Scientist: The target is a bacterial sulfotransferase family protein: MKTLPNDPNLLDKKSLSMQILYRGVSKIPIIPSIRRYNLTISHEQKFVWYRVAKVGTRTILNHLRQSGVCLDVEHASRLHYPVNSFKDYFKFAFVRNPWDRLVSCWRDKVINNNLFNFDSTNLEQMKKFENFVDFASSLDIDRCNRHLRSQSSLIDLNRVDYLGRLETFEDDANHIFDEIGIASQKIVRKNVTCRKKTYQEHYSDQLAEKVAEIYQKDIQIFGYQFETE

The starting nanobody, numbered sequentially, is: QVQLVETGGGLVQPGGSLKLSCAASGSLSSFYNVGWYRQAPGKQRELVATMLKFGDGESEDSVKGRFTISRDNAKNTVYLQMNSLKPEDTAVYYCNAKDFTPRVVNYWGQGTQVTVSS

The two are predicted to dock like this:
């Protein structure tokens, strides 16, 4: 997969200059970590957010902006960050049920877009979810495109202070906002009464087991299981 | 509740070696992250070395090449081999284990003193 960013936040002049700064600092022997993550950073609110794709990122980002939080790095892809400069920062991430996340990725990045740059014949094949699962099974899941990459590889699990879950998003997001000093602005749960689709409808037992093998690390580390309803 | 007990600290001359052990009261294989931290007087606690359940051990840059983390799941023990010790390695060393279900839970040992002095 190509790594050239087409995310406007990655090409933001402010974000680019901060990326250059942190890359330069990472070469100082007493500071650098060689770890690279998709980050949002605020120096004023003293947080580092390890961005995981398909876990409510847009809602969190919009809330931070509306709360007037200064985002010194809005979205840095594969940023080598100097870990010791952030030891006092609150570090958080969100995670999501891997079966649900894979369906969300497929809908957004295959059905609605062609993020993975399939040719037209392959794209039509990938619009069948089973074929997309086969494609994902062929990847190095810990190093592939971030939208498919294992969540455990997108988070500095050694340093993260709080893991929120999409399944309990409002409570976890509000906990994080309290911790970083914006507790007066709360996310209100949105009632969705017309939504009938669930991720389970895309899975047979065999296909669910296949995805469990692909994302075995995420399932074991974060304690997920395929939910029957 | 999980209990972690460190042993193996002590006084050692510069250039010397020590091996720290951390015995866990529960199954060590149930934790997705084990690690060693240290805290020097007047400083904040800092990560020294870590090992994910499904990964190799990794040491922080300040001790890379000198300190090695390892684990023995059969003995429920995590080790820190410390070689080429320097006076700046003087600190209380803490064992840590992390569980990510349902959320981040940290288990800490009581710490063991390492003093590097001539």
């Amino acid at each position: 997969m190509k790594t050239l960013p087409n995310d406007p936040n990655l090409l933001d002049k402010k974000s680019l200059s901060m990326q250059i700064l942190y890359r330069g600092v990472s070469k100082i022997p007493i500071i650098p970590s060689i770890r690279r993550y998709n980050l949002t950073i605020s120096h004023e609110q003293k947080f580092v957010w390890y961005r995981v794709a398909k876990v409510g990122t847009r809602t969190i980002l919009n809330h931070l902006r509306q709360s007037g939080v200064c985002l010194d790095v809005e979205h840095a892809s594969r940023l080598h960050y100097p870990v010791n400069s952030f030891k006092d920062y609150f570090k958080f991430a969100f995670v999501r049920n891997p079966w649900d996340r894979l369906v969300s990725c497929w809908r957004d990045k295959v059905i609605n877009n062609n993020l993975f740059n399939f040719d037209s014949t392959n794209l039509e094949q990938m619009k069948k979810f089973e074929n997309f699962v086969d494609f994902a099974s062929s990847l190095d899941i810990d190093r592939c495109n971030r939208h498919l990459r294992s969540q455990s590889s997108l988070i500095d699990l050694n340093r993260v202070d709080y893991l929120g879950r999409l399944e309990t998003f409002e409570d976890d997001a509000n906990h994080i906002f309290d911790e970083i000093g914006i507790a007066s602005q709360k996310i209100v749960r949105k009632n969705v009464t017309c939504r009938k689709k669930t991720y389970q409808e895309h899975y047979s037992d065999q296909l669910a087991e296949k995805v469990a093998e692909i994302y075995q690390k995420d399932i074991q580390i974060f304690g997920y299981q395929f939910e029957t309803e | 509740q999980v209990q972690l007990v460190e042993t193996g600290g002590g006084l050692v001359q510069p250039g010397g070696s020590l091996k720290l052990s951390c015995a866990a009261s529960g199954s060590l294989s149930s934790f997705y992250n084990v690690g060693w931290y240290r805290q020097a007087p007047g400083k904040q606690r800092e990560l020294v070395a870590t090992m994910l359940k499904f990964g190799d051990g990794e040491s922080e840059d300040s001790v890379k090449g000198r300190f090695t983390i390892s684990r023995d799941n059969a003995k429920n023990t995590v080790y820190l081999q410390m070689n080429s010790l320097k006076p700046e390695d003087t600190a209380v060393y803490y064992c840590n284990a992390k569980d990510f279900t349902p959320r981040v839970v940290n288990y800490w040992g009581q710490g063991t003193q390492v003093t590097v002095s001539s």

All structures and binding effects here are predictions, not measurements.

What does L52→T/F100→E/V104→W do?

Colleague: Predicted binding is greatly reduced, so the start remains our reference. There, CDR3's F100 rests against target L157, V160, L163 and I221, V104 against target D161, Y162 and L163, and CDR2's L52 against target L157. The variant cannot be placed reliably. A charge in that hydrophobic patch is a plausible cause, though no swap is isolated.

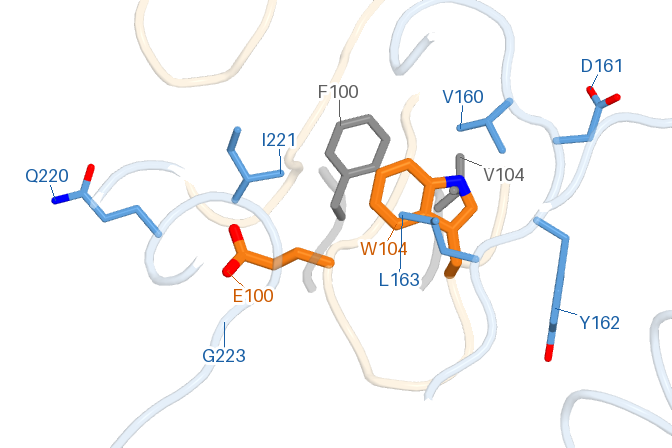
V104→W and F100→E near target V160–L163 and I221, with old side chains gray, new ones orange and target residues blue. Each close-up shows one of several predicted models, with close polar atoms joined by dashes; the text counts only contacts that most of the models share.

Scientist: And F54→L/E58→A/K98→R?

Colleague: Predicted binding is essentially unchanged, and the reference stays. In CDR3, R98 hydrogen-bonds to the backbone of target L157, N158 and V160. In CDR2, however, position 54 loses target I221, and 58 loses its salt bridge to target R35. Gains and losses may cancel.

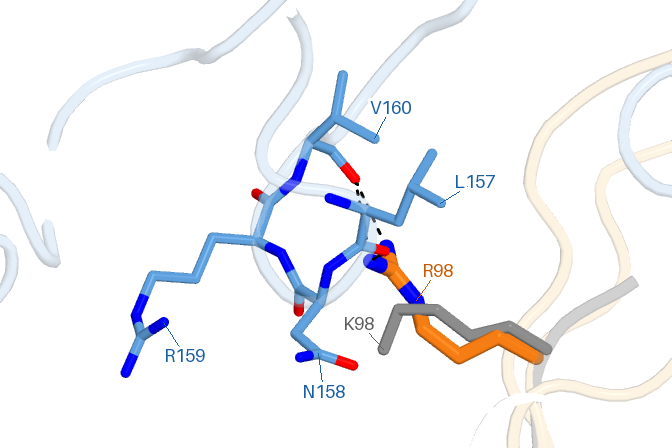
K98→R beside target L157–V160.

Scientist: What about T50→S/R103→G?

Colleague: This is a better predicted binder and becomes the reference. Binder S50 keeps the hydrogen bond to target N158, which binder L47 and K98 now lean against. G103 gives up arginine's hydrogen bonds to target Y162 and T168 and its salt bridge to D172. The contacts don't readily explain the gain; glycine may let CDR3 settle more comfortably.

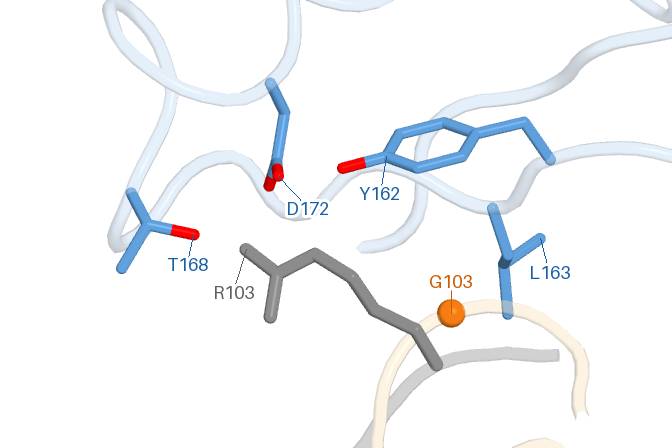
R103→G with target Y162, L163, T168 and D172.

Scientist: How does F54→D/F100→N/V104→R fare?

Colleague: It is far less likely to bind, by the model, and has no dependable pose. In the reference, F54 lies against target K217 and Q220, F100 in the hydrophobic patch, and V104 against target D161 and Y162. Making all three polar probably undermines that packing.

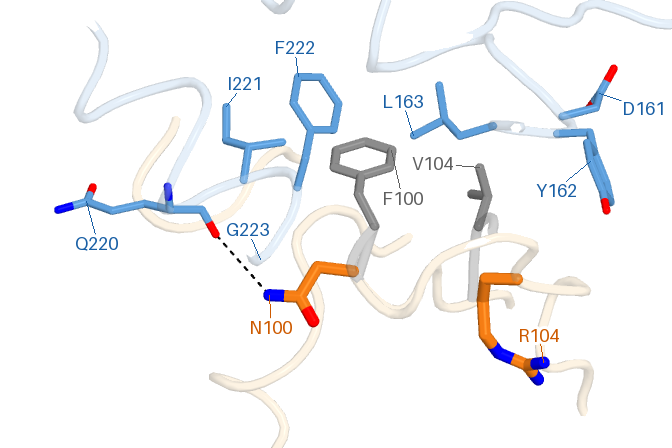
F100→N and V104→R near target D161–L163 and Q220–G223.

Scientist: And D56→G/T101→G?

Colleague: The predicted effect is about neutral, so neither swap is kept. Binder position 56 has no stable contact either way, while G101 loses a backbone hydrogen bond to target R165. The binder shifts, bringing its L52 onto target N158 and F54 onto target I221, perhaps in compensation.

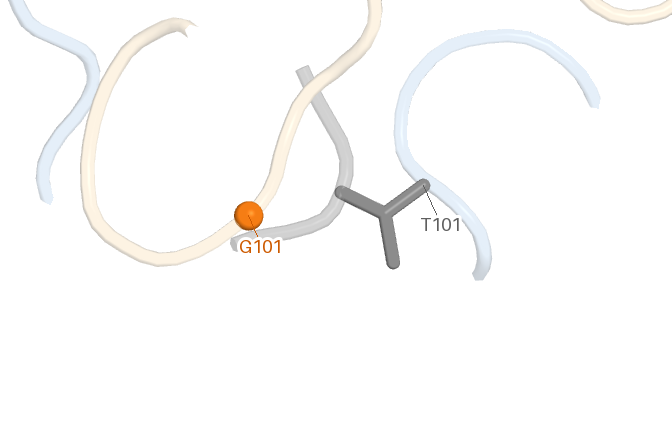
T101→G, with the old binder overlaid on the new pose.

Scientist: What comes of N33→D/L52→I/V104→F?

Colleague: It is predicted to bind much more weakly. In the reference, CDR1's N33 hydrogen-bonds to target N158, L52 has no lasting contact, and V104 meets target D161 and Y162. The new charge or the bulkier ring might fit poorly, but without a trustworthy pose that is conjecture.

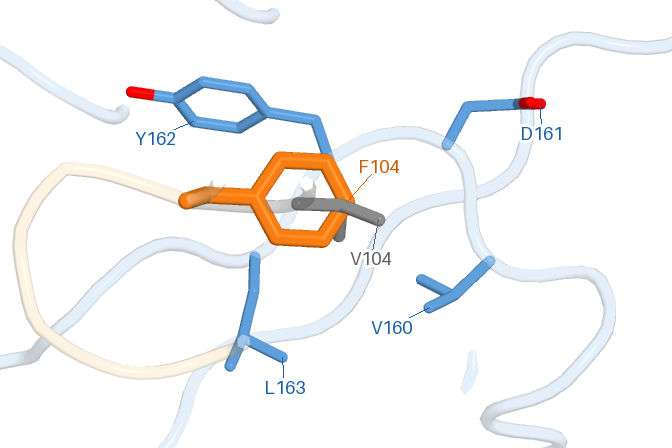
V104→F beside target V160–L163.

Scientist: And Y32→P/F100→N?

Colleague: The predicted effect is strongly negative, with no convincing placement. The binder loses the Y32 ring that touches target I221 and the F100 ring that sits among target L157, L163, I221 and F222. Asparagine probably covers that greasy surface poorly, and proline may distort CDR1.

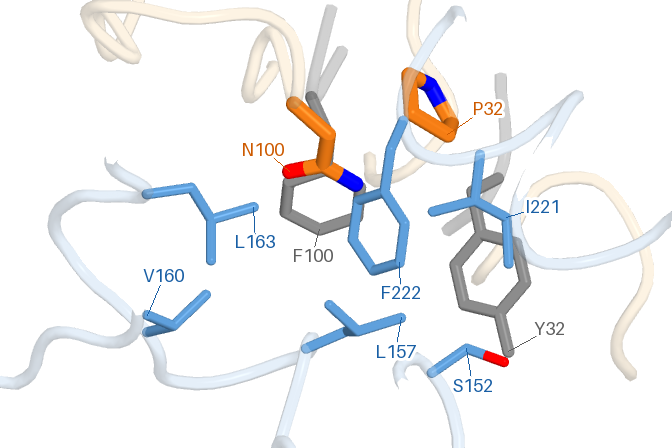
F100→N and Y32→P near target L157, L163, I221 and F222.

Scientist: What does K53→L/T101→G/N106→Q give?

Colleague: Predicted binding is improved, making this the reference. Binder L53 packs against target Q220, which lysine only grazed. In a shifted pose, the backbone of binder S29 also bonds to Q220, and F54 regains target I221, although backbone bonds to target R165 go. Binder position 106 makes no steady contact. Since T101→G also appears in a neutral design, leucine is the likeliest contributor, though it isn't tested alone.

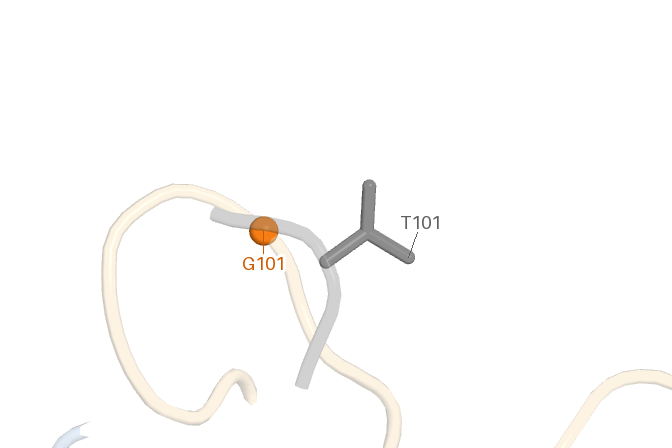
T101→G, with the previous binder superimposed on the new pose.

Scientist: How about S50→L/G103→D?

Colleague: That is a far poorer predicted binder, whose pose is uncertain. Leucine cannot replace serine's side-chain hydrogen bonding to target N158 and may crowd it. Aspartate adds charge and restricts the backbone where glycine just brushes target Y162 and L163. Either could be responsible.

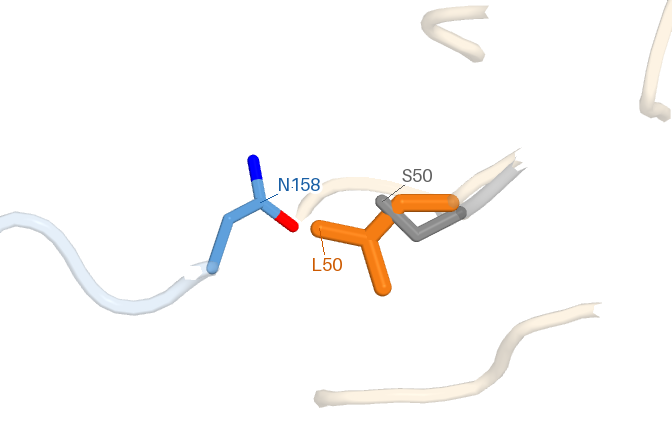
S50→L beside target N158, with the variant laid onto the earlier pose.

Scientist: And N33→A/S50→T/G101→S?

Colleague: By the model, it is more likely to bind, and it becomes the reference. Binder A33 drops a hydrogen bond to target N158, while T50 maintains its own. S101 has no stable contact, but binder F100 recovers its backbone bond to target R165, and V104 gains target V160. Replacing glycine may steady CDR3.

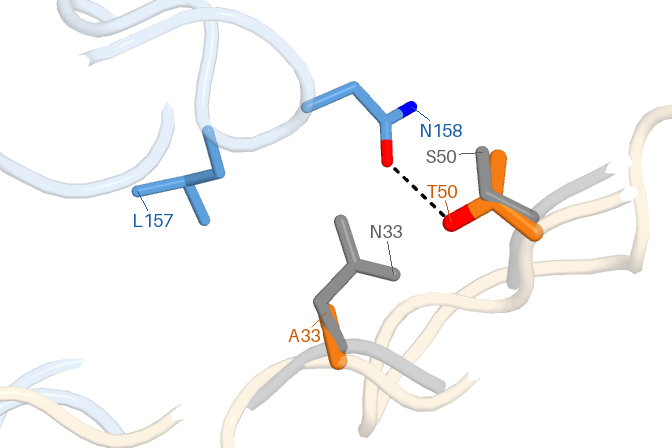
S50→T and N33→A near target L157 and N158.

Scientist: What happens with L53→M/E58→K?

Colleague: Predicted binding is sharply reduced. Binder M53 reaches target I221 as well as Q220, and framework E60 gains a salt bridge to target R159, but S29 loses its bond to target Q220. Binder position 58 hardly touches the target before or after. These contacts don't explain so large a drop; the charge reversal may matter.

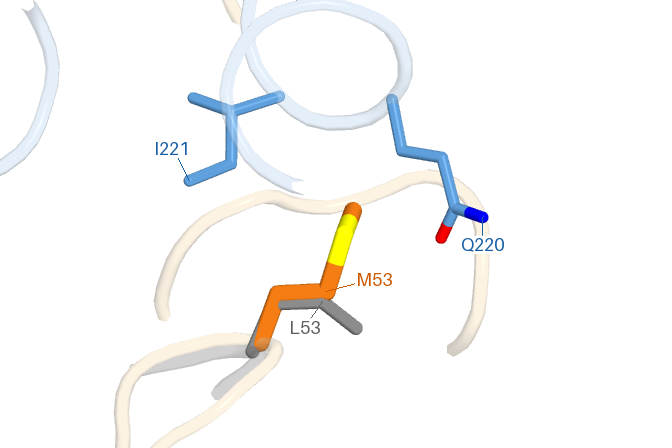
L53→M beside target Q220 and I221.

Scientist: And Y32→H/F54→L/F100→W?

Colleague: This design is much less likely to bind, by the model, and no reliable pose emerges. The reference's F100 nestles among five hydrophobic target residues, where tryptophan may be too large. Histidine may also pack less well than tyrosine on target L157. F54→L appears earlier in a neutral design, so it is less suspect.

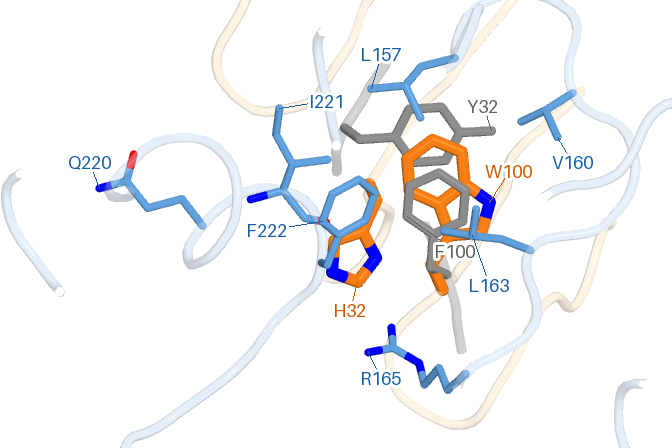
F100→W and Y32→H near target L157, V160, L163, I221 and F222.

Scientist: What about Y32→M/L53→Q?

Colleague: It is predicted to bind far more weakly. Binder residue 32 moves from target L157 to Q220 and I221, while binder Q53 loses hold of Q220. The pose shifts, S29's bond disappears, and F100 leaves target F222. The original pair may help seat the binder.

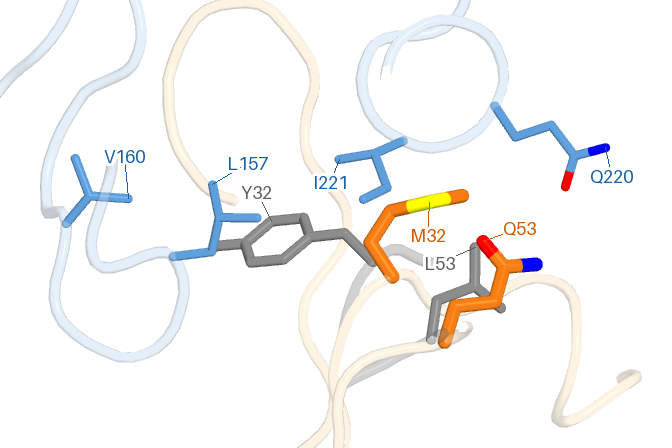
Y32→M and L53→Q with target L157, V160, Q220 and I221.

Scientist: And L52→N/F100→T/V104→L?

Colleague: The predicted effect is large and negative. Binder N52 loses the packing on target L157 and N158. T100 adds hydrogen bonds to target R165 and the I221 backbone, but no longer packs against L157, V160 or I221. L104 keeps valine's partners. The extra polar bonds apparently cannot replace the lost hydrophobic contact.

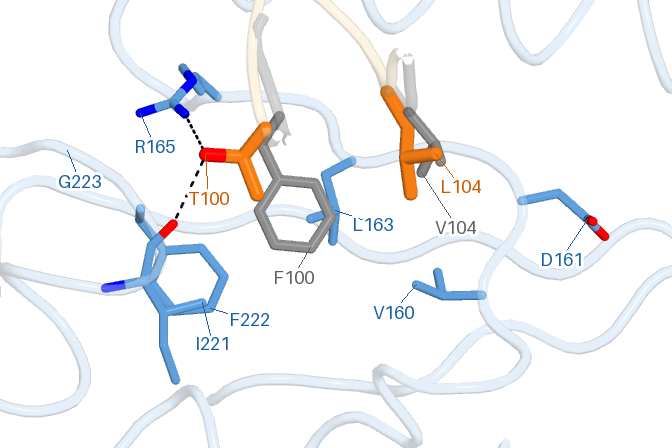
F100→T and V104→L near target V160, L163, R165, I221 and F222.

Scientist: Which design is best overall?

Colleague: The reference carrying N33→A/K53→L/T101→S/R103→G/N106→Q relative to the start. It is a far better predicted binder, with a confidently modelled interface: QVQLVETGGGLVQPGGSLKLSCAASGSLSSFYAVGWYRQAPGKQRELVATMLLFGDGESEDSVKGRFTISRDNAKNTVYLQMNSLKPEDTAVYYCNAKDFSPGVVQYWGQGTQVTVSS

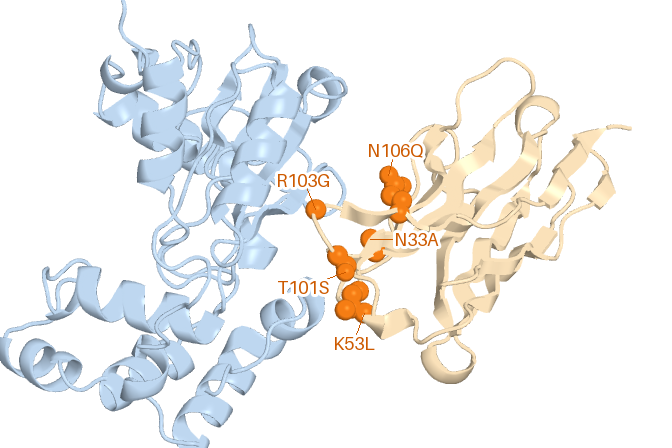
The final complex, with the target pale blue, the binder pale orange and side chains differing from the start as orange spheres.

Scientist: So what does this target want from a binder?

Colleague: The predictions favor phenylalanine at binder position 100, its ring among target L157, V160, L163, I221 and F222 and its backbone bonded to R165. Nearby, binder G103 pairs backbones with target L163, and compact V104 covers target V160 to Y162.

They also favor aromatic or aliphatic side chains around that core: binder Y32 and L52 on target L157, L53 on target Q220, and F54 along the target helix at K217, Q220 and I221. A small hydroxyl side chain at binder position 50 suits target N158.

They disfavor polar replacements at these packing positions, extra bulk at 50, 100 or 104, and possibly lysine at 58, though each warning is inferred from swaps made in combination.